The starting design was a nanobody (VHH) against a Roadblock/LAMTOR2 domain-containing protein from Parabasalia. Every structure and every effect on binding described here was computed, not measured.

Target: MEENFQESLRSLERQAFVRYSTVVDKNGYSISSSGEATKATAAYVREVHNCAREIFPTEDSIKIVIEGTKNAVTIGEQNDFLVGIQVIKELY

Starting nanobody: QVQLVESGGGLVQPRGSLRLSCAASGFTSSIFLMSWYRQAPGKEREMVSTIFIDLGLTNYSDSVKGRFTISRDNAKNTVYLHMNSLKPEDTAVYYCNAFGVGNSPWGQGTQVTVSS

Here is the predicted structure of the unmutated complex.
Amino acid sequence: MEENFQESLRSLERQAFVRYSTVVDKNGYSISSSGEATKATAAYVREVHNCAREIFPTEDSIKIVIEGTKNAVTIGEQNDFLVGIQVIKELY
Amino acid sequence: QVQLVESGGGLVQPRGSLRLSCAASGFTSSIFLMSWYRQAPGKEREMVSTIFIDLGLTNYSDSVKGRFTISRDNAKNTVYLHMNSLKPEDTAVYYCNAFGVGNSPWGQGTQVTVSS
Repeated sequence: MEENFQESLRSLERQAFVRYSTVVDKNGYSISSSGEATKATAAYVREVHNCAREIFPTEDSIKIVIEGTKNAVTIGEQNDFLVGIQVIKELY
Repeated sequence: QVQLVESGGGLVQPRGSLRLSCAASGFTSSIFLMSWYRQAPGKEREMVSTIFIDLGLTNYSDSVKGRFTISRDNAKNTVYLHMNSLKPEDTAVYYCNAFGVGNSPWGQGTQVTVSS
């Protein structure tokens, strides 16, 4: 993981409505994280992606958006890892 | 890998307008959000505006709220910063940044100068 990517993760968390970001390897372990992310967060991100891949086994890439009324999670993949970001949809 | 090219900077009079463009190429499907930052001489780089690509959510710094608007086109590979009611304090190099999986590239910057 490159140094400017790590700085970008920290900068992302400073934005008012980002609750966490996490980078997850192919085994479900967090490589890097910021904000409210925990070890359980990384495992959930990997498990959600595993389910999506079962639904779309042959897609070149999958991006997942889980949108609730107040929060949303976006999960994307590249090569050997995943990135998950949770945001608060509205702030005063 | 993602590459970013900013354009649209220039010299403008106070209360004028400019539109900056940030064109993204490469593995653009890996991008979660794109941001505009600016850096004035002798100052730290500061966030101006951010757009979350798939959610459409936008955020602005207090110094530009109501004057600047971030948007993306239908192709989703280009993000714009519409700058209105420009002030001399908006003079800076404006940078585009993409945050995505494994990489967070920056563009080379485009100069905006608001004359007195």

Numbering runs sequentially along each chain, with no antibody scheme. The nanobody sat across a helix and neighboring strands of the target. In CDR1, F32 lay on target strand residues T74, I75, G76, V83 and I85. In CDR2, F52 met target F17 and V87, while F99 of CDR3 bridged helix residues F5, S8, L9 and L12 and strand residue I85. Mutations below are all in the nanobody, and the parent sequence means the best design up to that point.

## Candidate 1: D54→V/N103→D

D54 in CDR2 formed a salt bridge with target K63, and N103 in CDR3 grazed target E2 and F5. It would seem that D54→V/N103→D left predicted affinity lower. No reliable pose emerged. Valine cannot pair with lysine, and the new aspartate may have been repelled by E2, but either mutation could have been responsible.

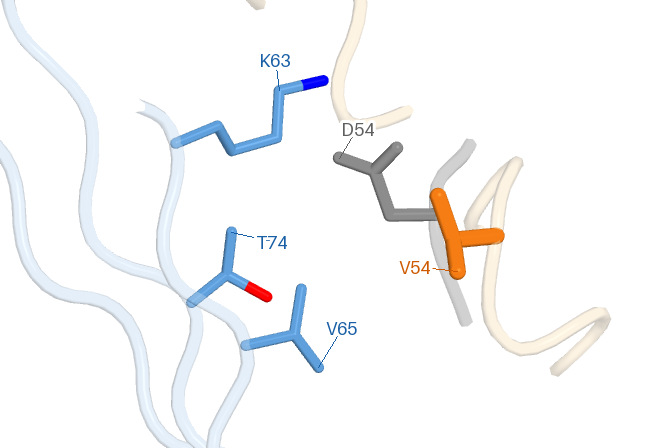
D54→V with target K63, V65 and T74; in the close-ups, old side chains are gray, new ones orange and target residues blue. In every panel, a dashed line is a polar contact in that particular model; the text counts only contacts that most of the models share.

## Candidate 2: L55→Y

L55 in CDR2 rested against target A72. Per the run, L55→Y appeared neutral for predicted binding, and the parent sequence was kept. The larger ring reached target V65 and V87 as well as A72, and nanobody L57 picked up V87. Nanobody V101 lost target V83, however, which may have offset those gains.

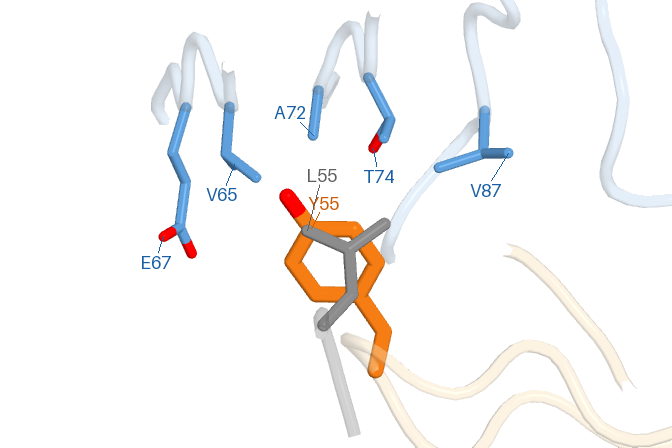
L55→Y with target V65, E67, A72, T74 and V87.

## Candidate 3: T50→D/L57→Y

In CDR2, T50 packed and hydrogen-bonded with target Q15, and L57 leaned on target K89. On this prediction, T50→D/L57→Y would have made binding weaker. The complex could not be modelled with confidence. Burying a charge at position 50 may have been costly, though the tyrosine's part was not separated out.

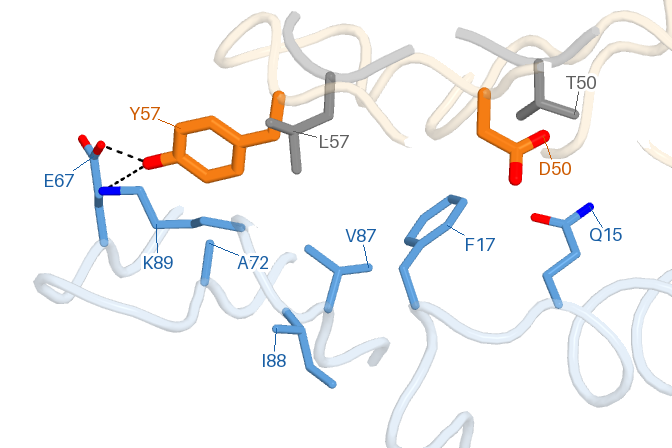
T50→D/L57→Y with target residues including Q15, F17, V87 and K89.

## Candidate 4: N103→F

N103 in CDR3 had only glancing contact with target E2 and F5. With N103→F, predicted binding persisted essentially unchanged, and the parent sequence stayed. The phenylalanine merely brushed target M1, F5 and Q78, suggesting that it found no snug site in which to bury its ring.

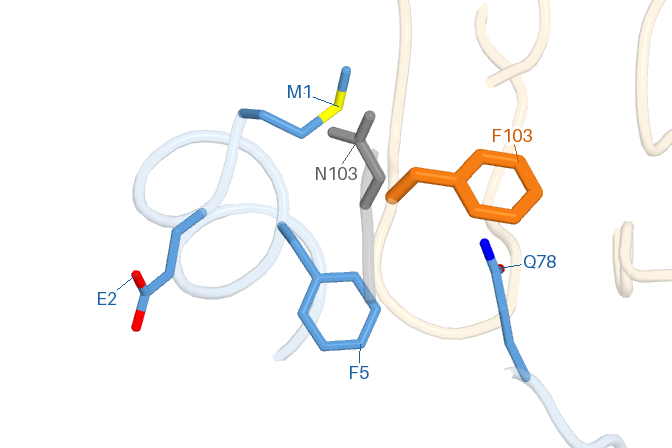
N103→F with target M1, E2, F5 and Q78.

## Candidate 5: S29→F/V101→S/G102→F

S29 in CDR1 made a backbone hydrogen bond to target K63. In CDR3, V101 lay against target G76, E77, Q78 and V83, while G102 skimmed M1 and F5. It would seem that S29→F/V101→S/G102→F left predicted affinity higher, and this became the parent sequence.

F29 kept the backbone bond and added packing against target S61, I62 and K63. F102 settled on target Q78 and N79, whereas S101 only grazed Q78. Covering these loops with aromatic rings plausibly outweighed the lost valine contacts, although no one mutation could be credited.

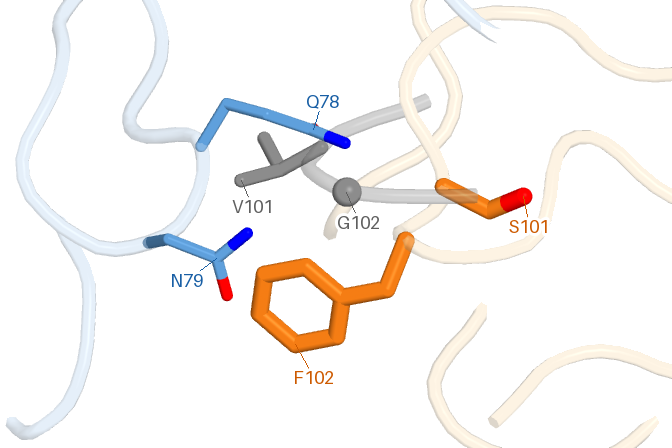
V101→S/G102→F with target Q78 and N79, the old binder laid onto the new pose.

## Candidate 6: L55→Y/T58→Q

In this parent, L55 contacted target V65, E67 and A72, and its CDR2 neighbor T58 scarcely reached target F17. Per the run, L55→Y/T58→Q appeared to boost predicted binding greatly, and both mutations were carried forward.

Y55 touched the same residues as the leucine, and Q58 had no consistent target contact. Nanobody N97 gained a hydrogen bond to target S8, Y37 traded its bond to target S11 for packing, and T50 lost its bond to target Q15. These changes did not explain so large a gain. Since L55→Y alone had looked neutral earlier, the effect may have depended on Q58 or on the newly inherited mutations.

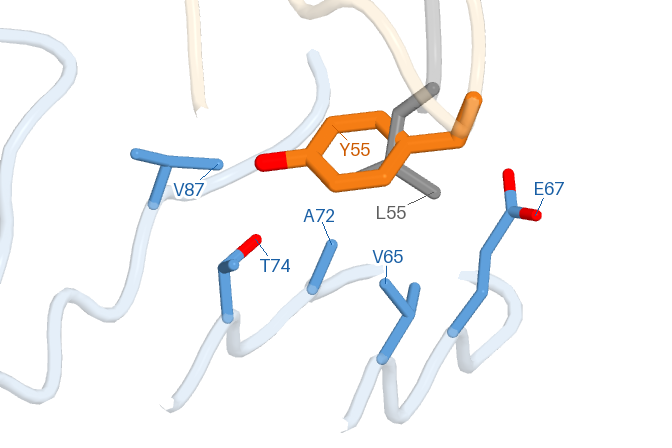
L55→Y with target V65, E67, A72, T74 and V87.

## Candidate 7: L57→W

L57 in CDR2 still rested on target K89. On this prediction, L57→W would make binding stronger, and it entered the parent sequence. The tryptophan spanned target F17 and K89 and hydrogen-bonded to the K89 backbone. As the only mutation, it could take the credit. The likely reason was that an indole offers both a broad face for packing and an NH donor, which leucine lacks.

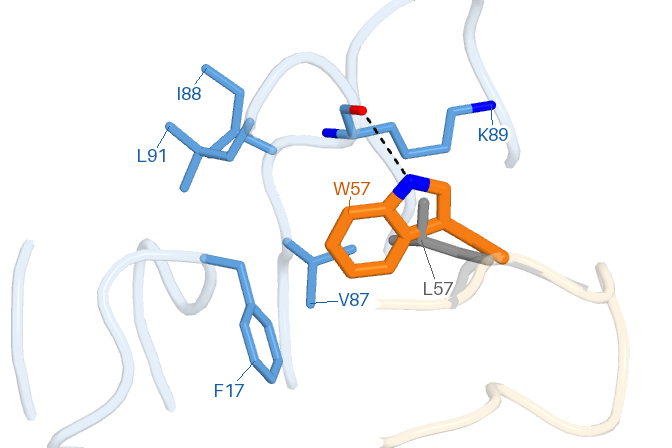
L57→W with target F17, V87, I88, K89 and L91.

## Candidate 8: S101→Y/F102→R

In the current parent, both CDR3 residues made backbone hydrogen bonds to target Q78, and F102 also lay against target E2 and N79. With S101→Y/F102→R, predicted binding deteriorated sharply, and no dependable pose remained. Tyrosine may have crowded the loop, or arginine may have been a poor substitute for the flat ring, despite the acidic E2 nearby.

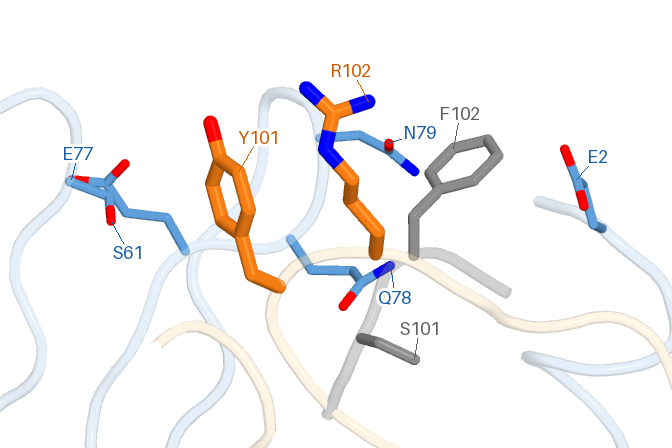
S101→Y/F102→R with target residues including E2, E77, Q78 and N79.

## Candidate 9: L33→F/T50→V

L33 in CDR1 sat against target L12, and T50 in CDR2 now touched target F17. It would seem that L33→F/T50→V left predicted affinity lower. Both replacements kept the same partners. Nanobody Y37 regained its hydrogen bond to target S11, while S104 lost its backbone bond to target S8. The extra hydrophobicity found no new partners and may have disturbed the fit along the helix.

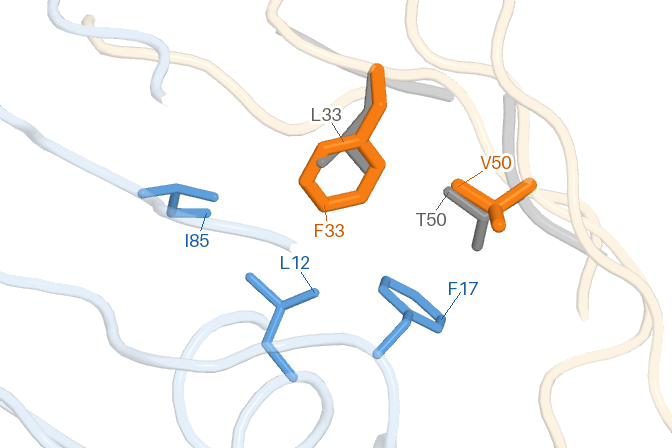
L33→F/T50→V with target L12, F17 and I85.

## Candidate 10: F32→N/Y55→I

F32 in CDR1 covered target K63, T74, I75, G76 and V83, and Y55 in CDR2 now covered V65, E67, A72, V87 and K89. Per the run, F32→N/Y55→I appeared to compromise predicted binding severely. N32 only skimmed K63 and T74, and I55 retained just E67. Nanobody S104 and W106 also lost contacts with the target helix. Removing both rings probably left too much of the strand surface uncovered.

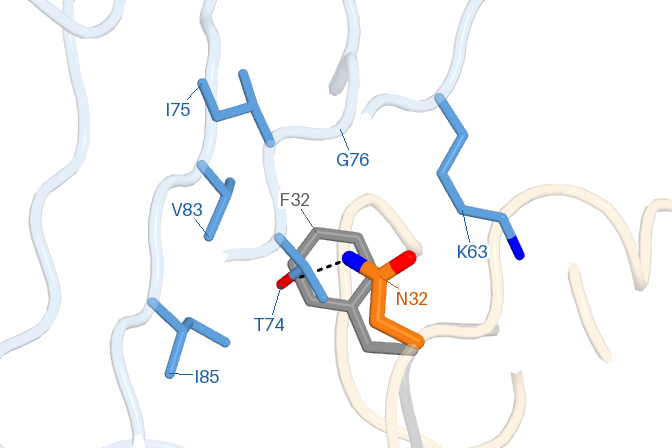
F32→N with target K63, T74, I75, G76, V83 and I85.

## Candidate 11: F27→Y/F32→Q/L33→I

All three positions lay in CDR1, with F27 against target S61, F32 on its strand patch and L33 against target L12. On this prediction, F27→Y/F32→Q/L33→I would have made binding much weaker.

Y27 hardly reached S61. Q32 touched target G76 and hydrogen-bonded to T74 and the V83 backbone, while I33 extended to T74 and I85. Nanobody F52 moved off target F17 toward A72 and T74. The new polar bonds apparently could not replace the ring's packing, though the other mutations may have contributed.

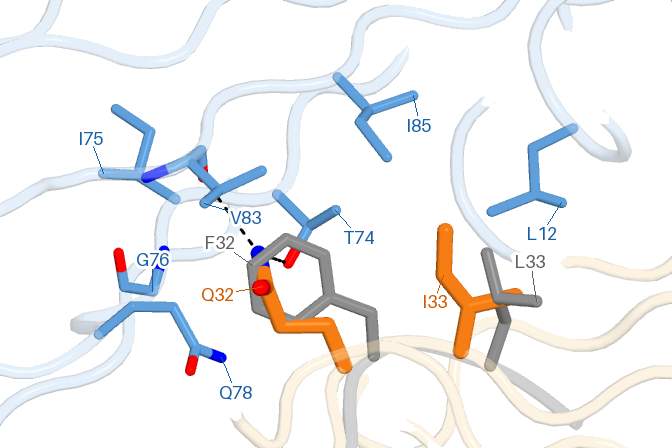
F32→Q/L33→I with target residues including L12, T74, G76, V83 and I85.

## Candidate 12: F27→Y/G100→H

F27 in CDR1 contacted target S61, and G100 in CDR3 lightly touched target E77 and Q78. With F27→Y/G100→H, predicted binding deteriorated markedly. Y27 again barely met S61. H100 made a backbone hydrogen bond to Q78, but nanobody S104 lost target F5, and both S104 and W106 lost their bonds to target S8. A side chain at position 100 may have reshaped CDR3, although F27→Y was never tested alone.

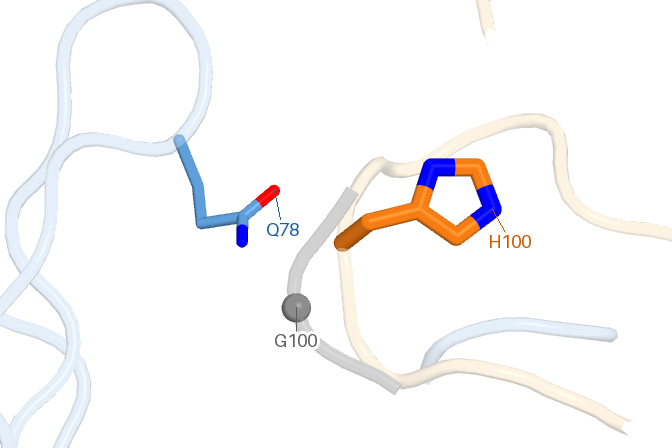
G100→H with target Q78.

## Candidate 13: I31→P/F32→Y

In CDR1, I31 made a backbone hydrogen bond to target K63, next to F32 on the strands. It would seem that I31→P/F32→Y left predicted affinity far lower.

P31 kept the bond. Y32 hydrogen-bonded to the backbone of target E77 but gave up I75 and V83. Nanobody S30 gained bonds to K63, while F29 lost its own and F27 left target S61. Proline's rigidity or the added hydroxyl may have shifted CDR1 out of its fit.

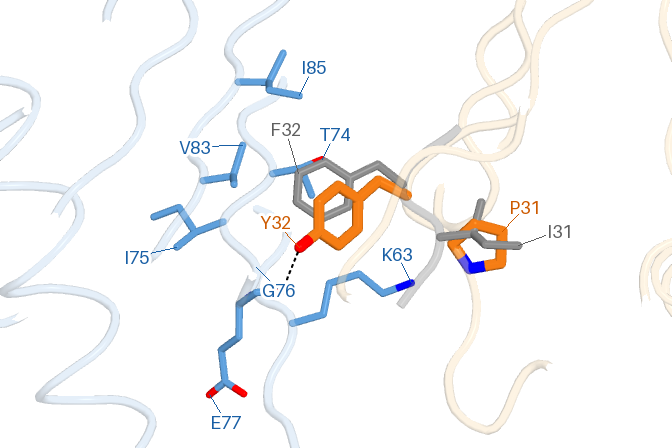
I31→P/F32→Y with target residues including K63, T74, G76, E77 and V83.

## Candidate 14: F29→T/G100→S

F29 in CDR1 lay along target S61, I62 and K63, with a backbone bond to K63, and G100 in CDR3 grazed target E77 and Q78. Per the run, F29→T/G100→S appeared to compromise predicted binding heavily.

The pose shifted. T29 only brushed K63, S100 made a backbone hydrogen bond to target S8, and nanobody F27, F32 and Y37 each lost packing. Losing either the ring's grip or glycine's conformational freedom could have unseated the binder.

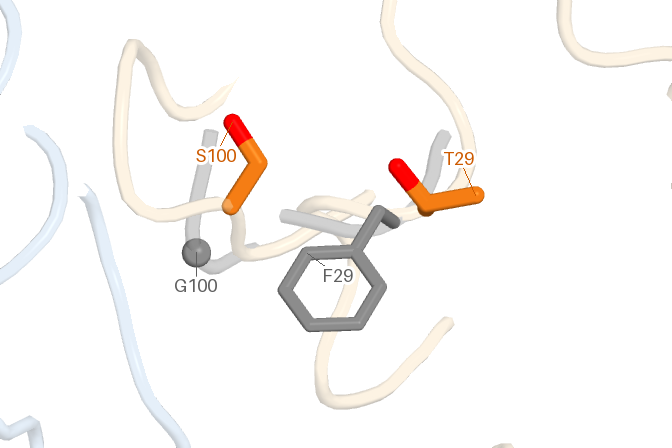
F29→T/G100→S, with the old binder laid onto the new pose and no target residue close enough to draw.

## Candidate 15: N97→F/S104→V

In CDR3, N97 hydrogen-bonded to target S8, while S104 touched target F5 and bonded to S8 through its backbone. On this prediction, N97→F/S104→V would have made binding little different, so the parent sequence was retained. F97 packed against target S11, and V104 barely reached S8. Nanobody S35 and Y37 gained hydrogen bonds to target Q15 and the S11 backbone, respectively, perhaps making up for the bonds lost.

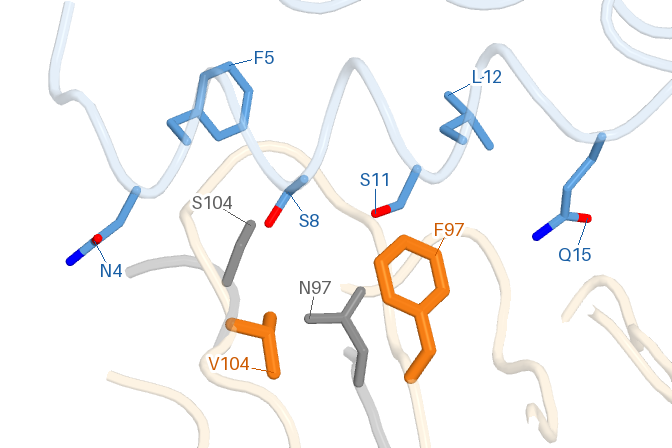
N97→F/S104→V with target residues including F5, S8, S11 and Q15.

## Candidate 16: F32→S

F32 in CDR1 spanned target K63, T74, I75, G76 and V83. With F32→S, predicted binding deteriorated drastically, and no credible pose was found. This single mutation isolated the importance of position 32. Target G76 has no side chain, so it probably leaves room for a flat ring that serine cannot fill. That reading also fitted the asparagine and glutamine variants, while the tyrosine variant hinted that a ring alone might not suffice.

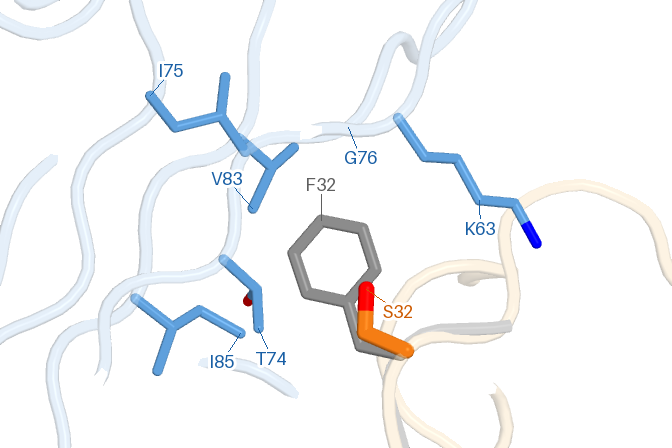
F32→S with target K63, T74, I75, G76, V83 and I85.

## The final design and what the target wants

The best design was candidate 7, carrying S29→F/L55→Y/L57→W/T58→Q/V101→S/G102→F. Its interface was modelled confidently, and its predicted binding was far better than the starting design's.

Final nanobody: QVQLVESGGGLVQPRGSLRLSCAASGFTFSIFLMSWYRQAPGKEREMVSTIFIDYGWQNYSDSVKGRFTISRDNAKNTVYLHMNSLKPEDTAVYYCNAFGSFNSPWGQGTQVTVSS

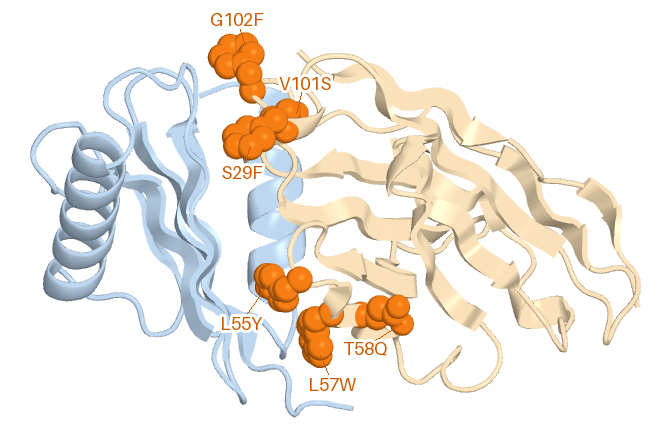
The final complex, with the target pale blue, the binder pale orange and side chains that differ from the start as orange spheres.

The predictions favored broad aromatic coverage of the target's strands and flanking loops. The clearest evidence was for nanobody F32 over target T74, G76 and V83, and W57 between target F17 and K89. F29 on the S61–K63 loop, Y55 around A72 and F102 by N79 were supported only in combinations. Nanobody F52 and F99 made hydrophobic contacts from start to finish but were never mutated.

Around these rings, the favored design kept an acid at position 54 facing target K63, a small G100 and S101 beside target Q78, and hydrogen bonds to target S8, though those from N97 and S104 seemed replaceable. Extra bulk at 103 brought no predicted benefit. The predictions argued most firmly against small or polar replacements for F32 and, less directly, against replacing G100, T50 or D54 or removing the other rings for the sake of polar contacts.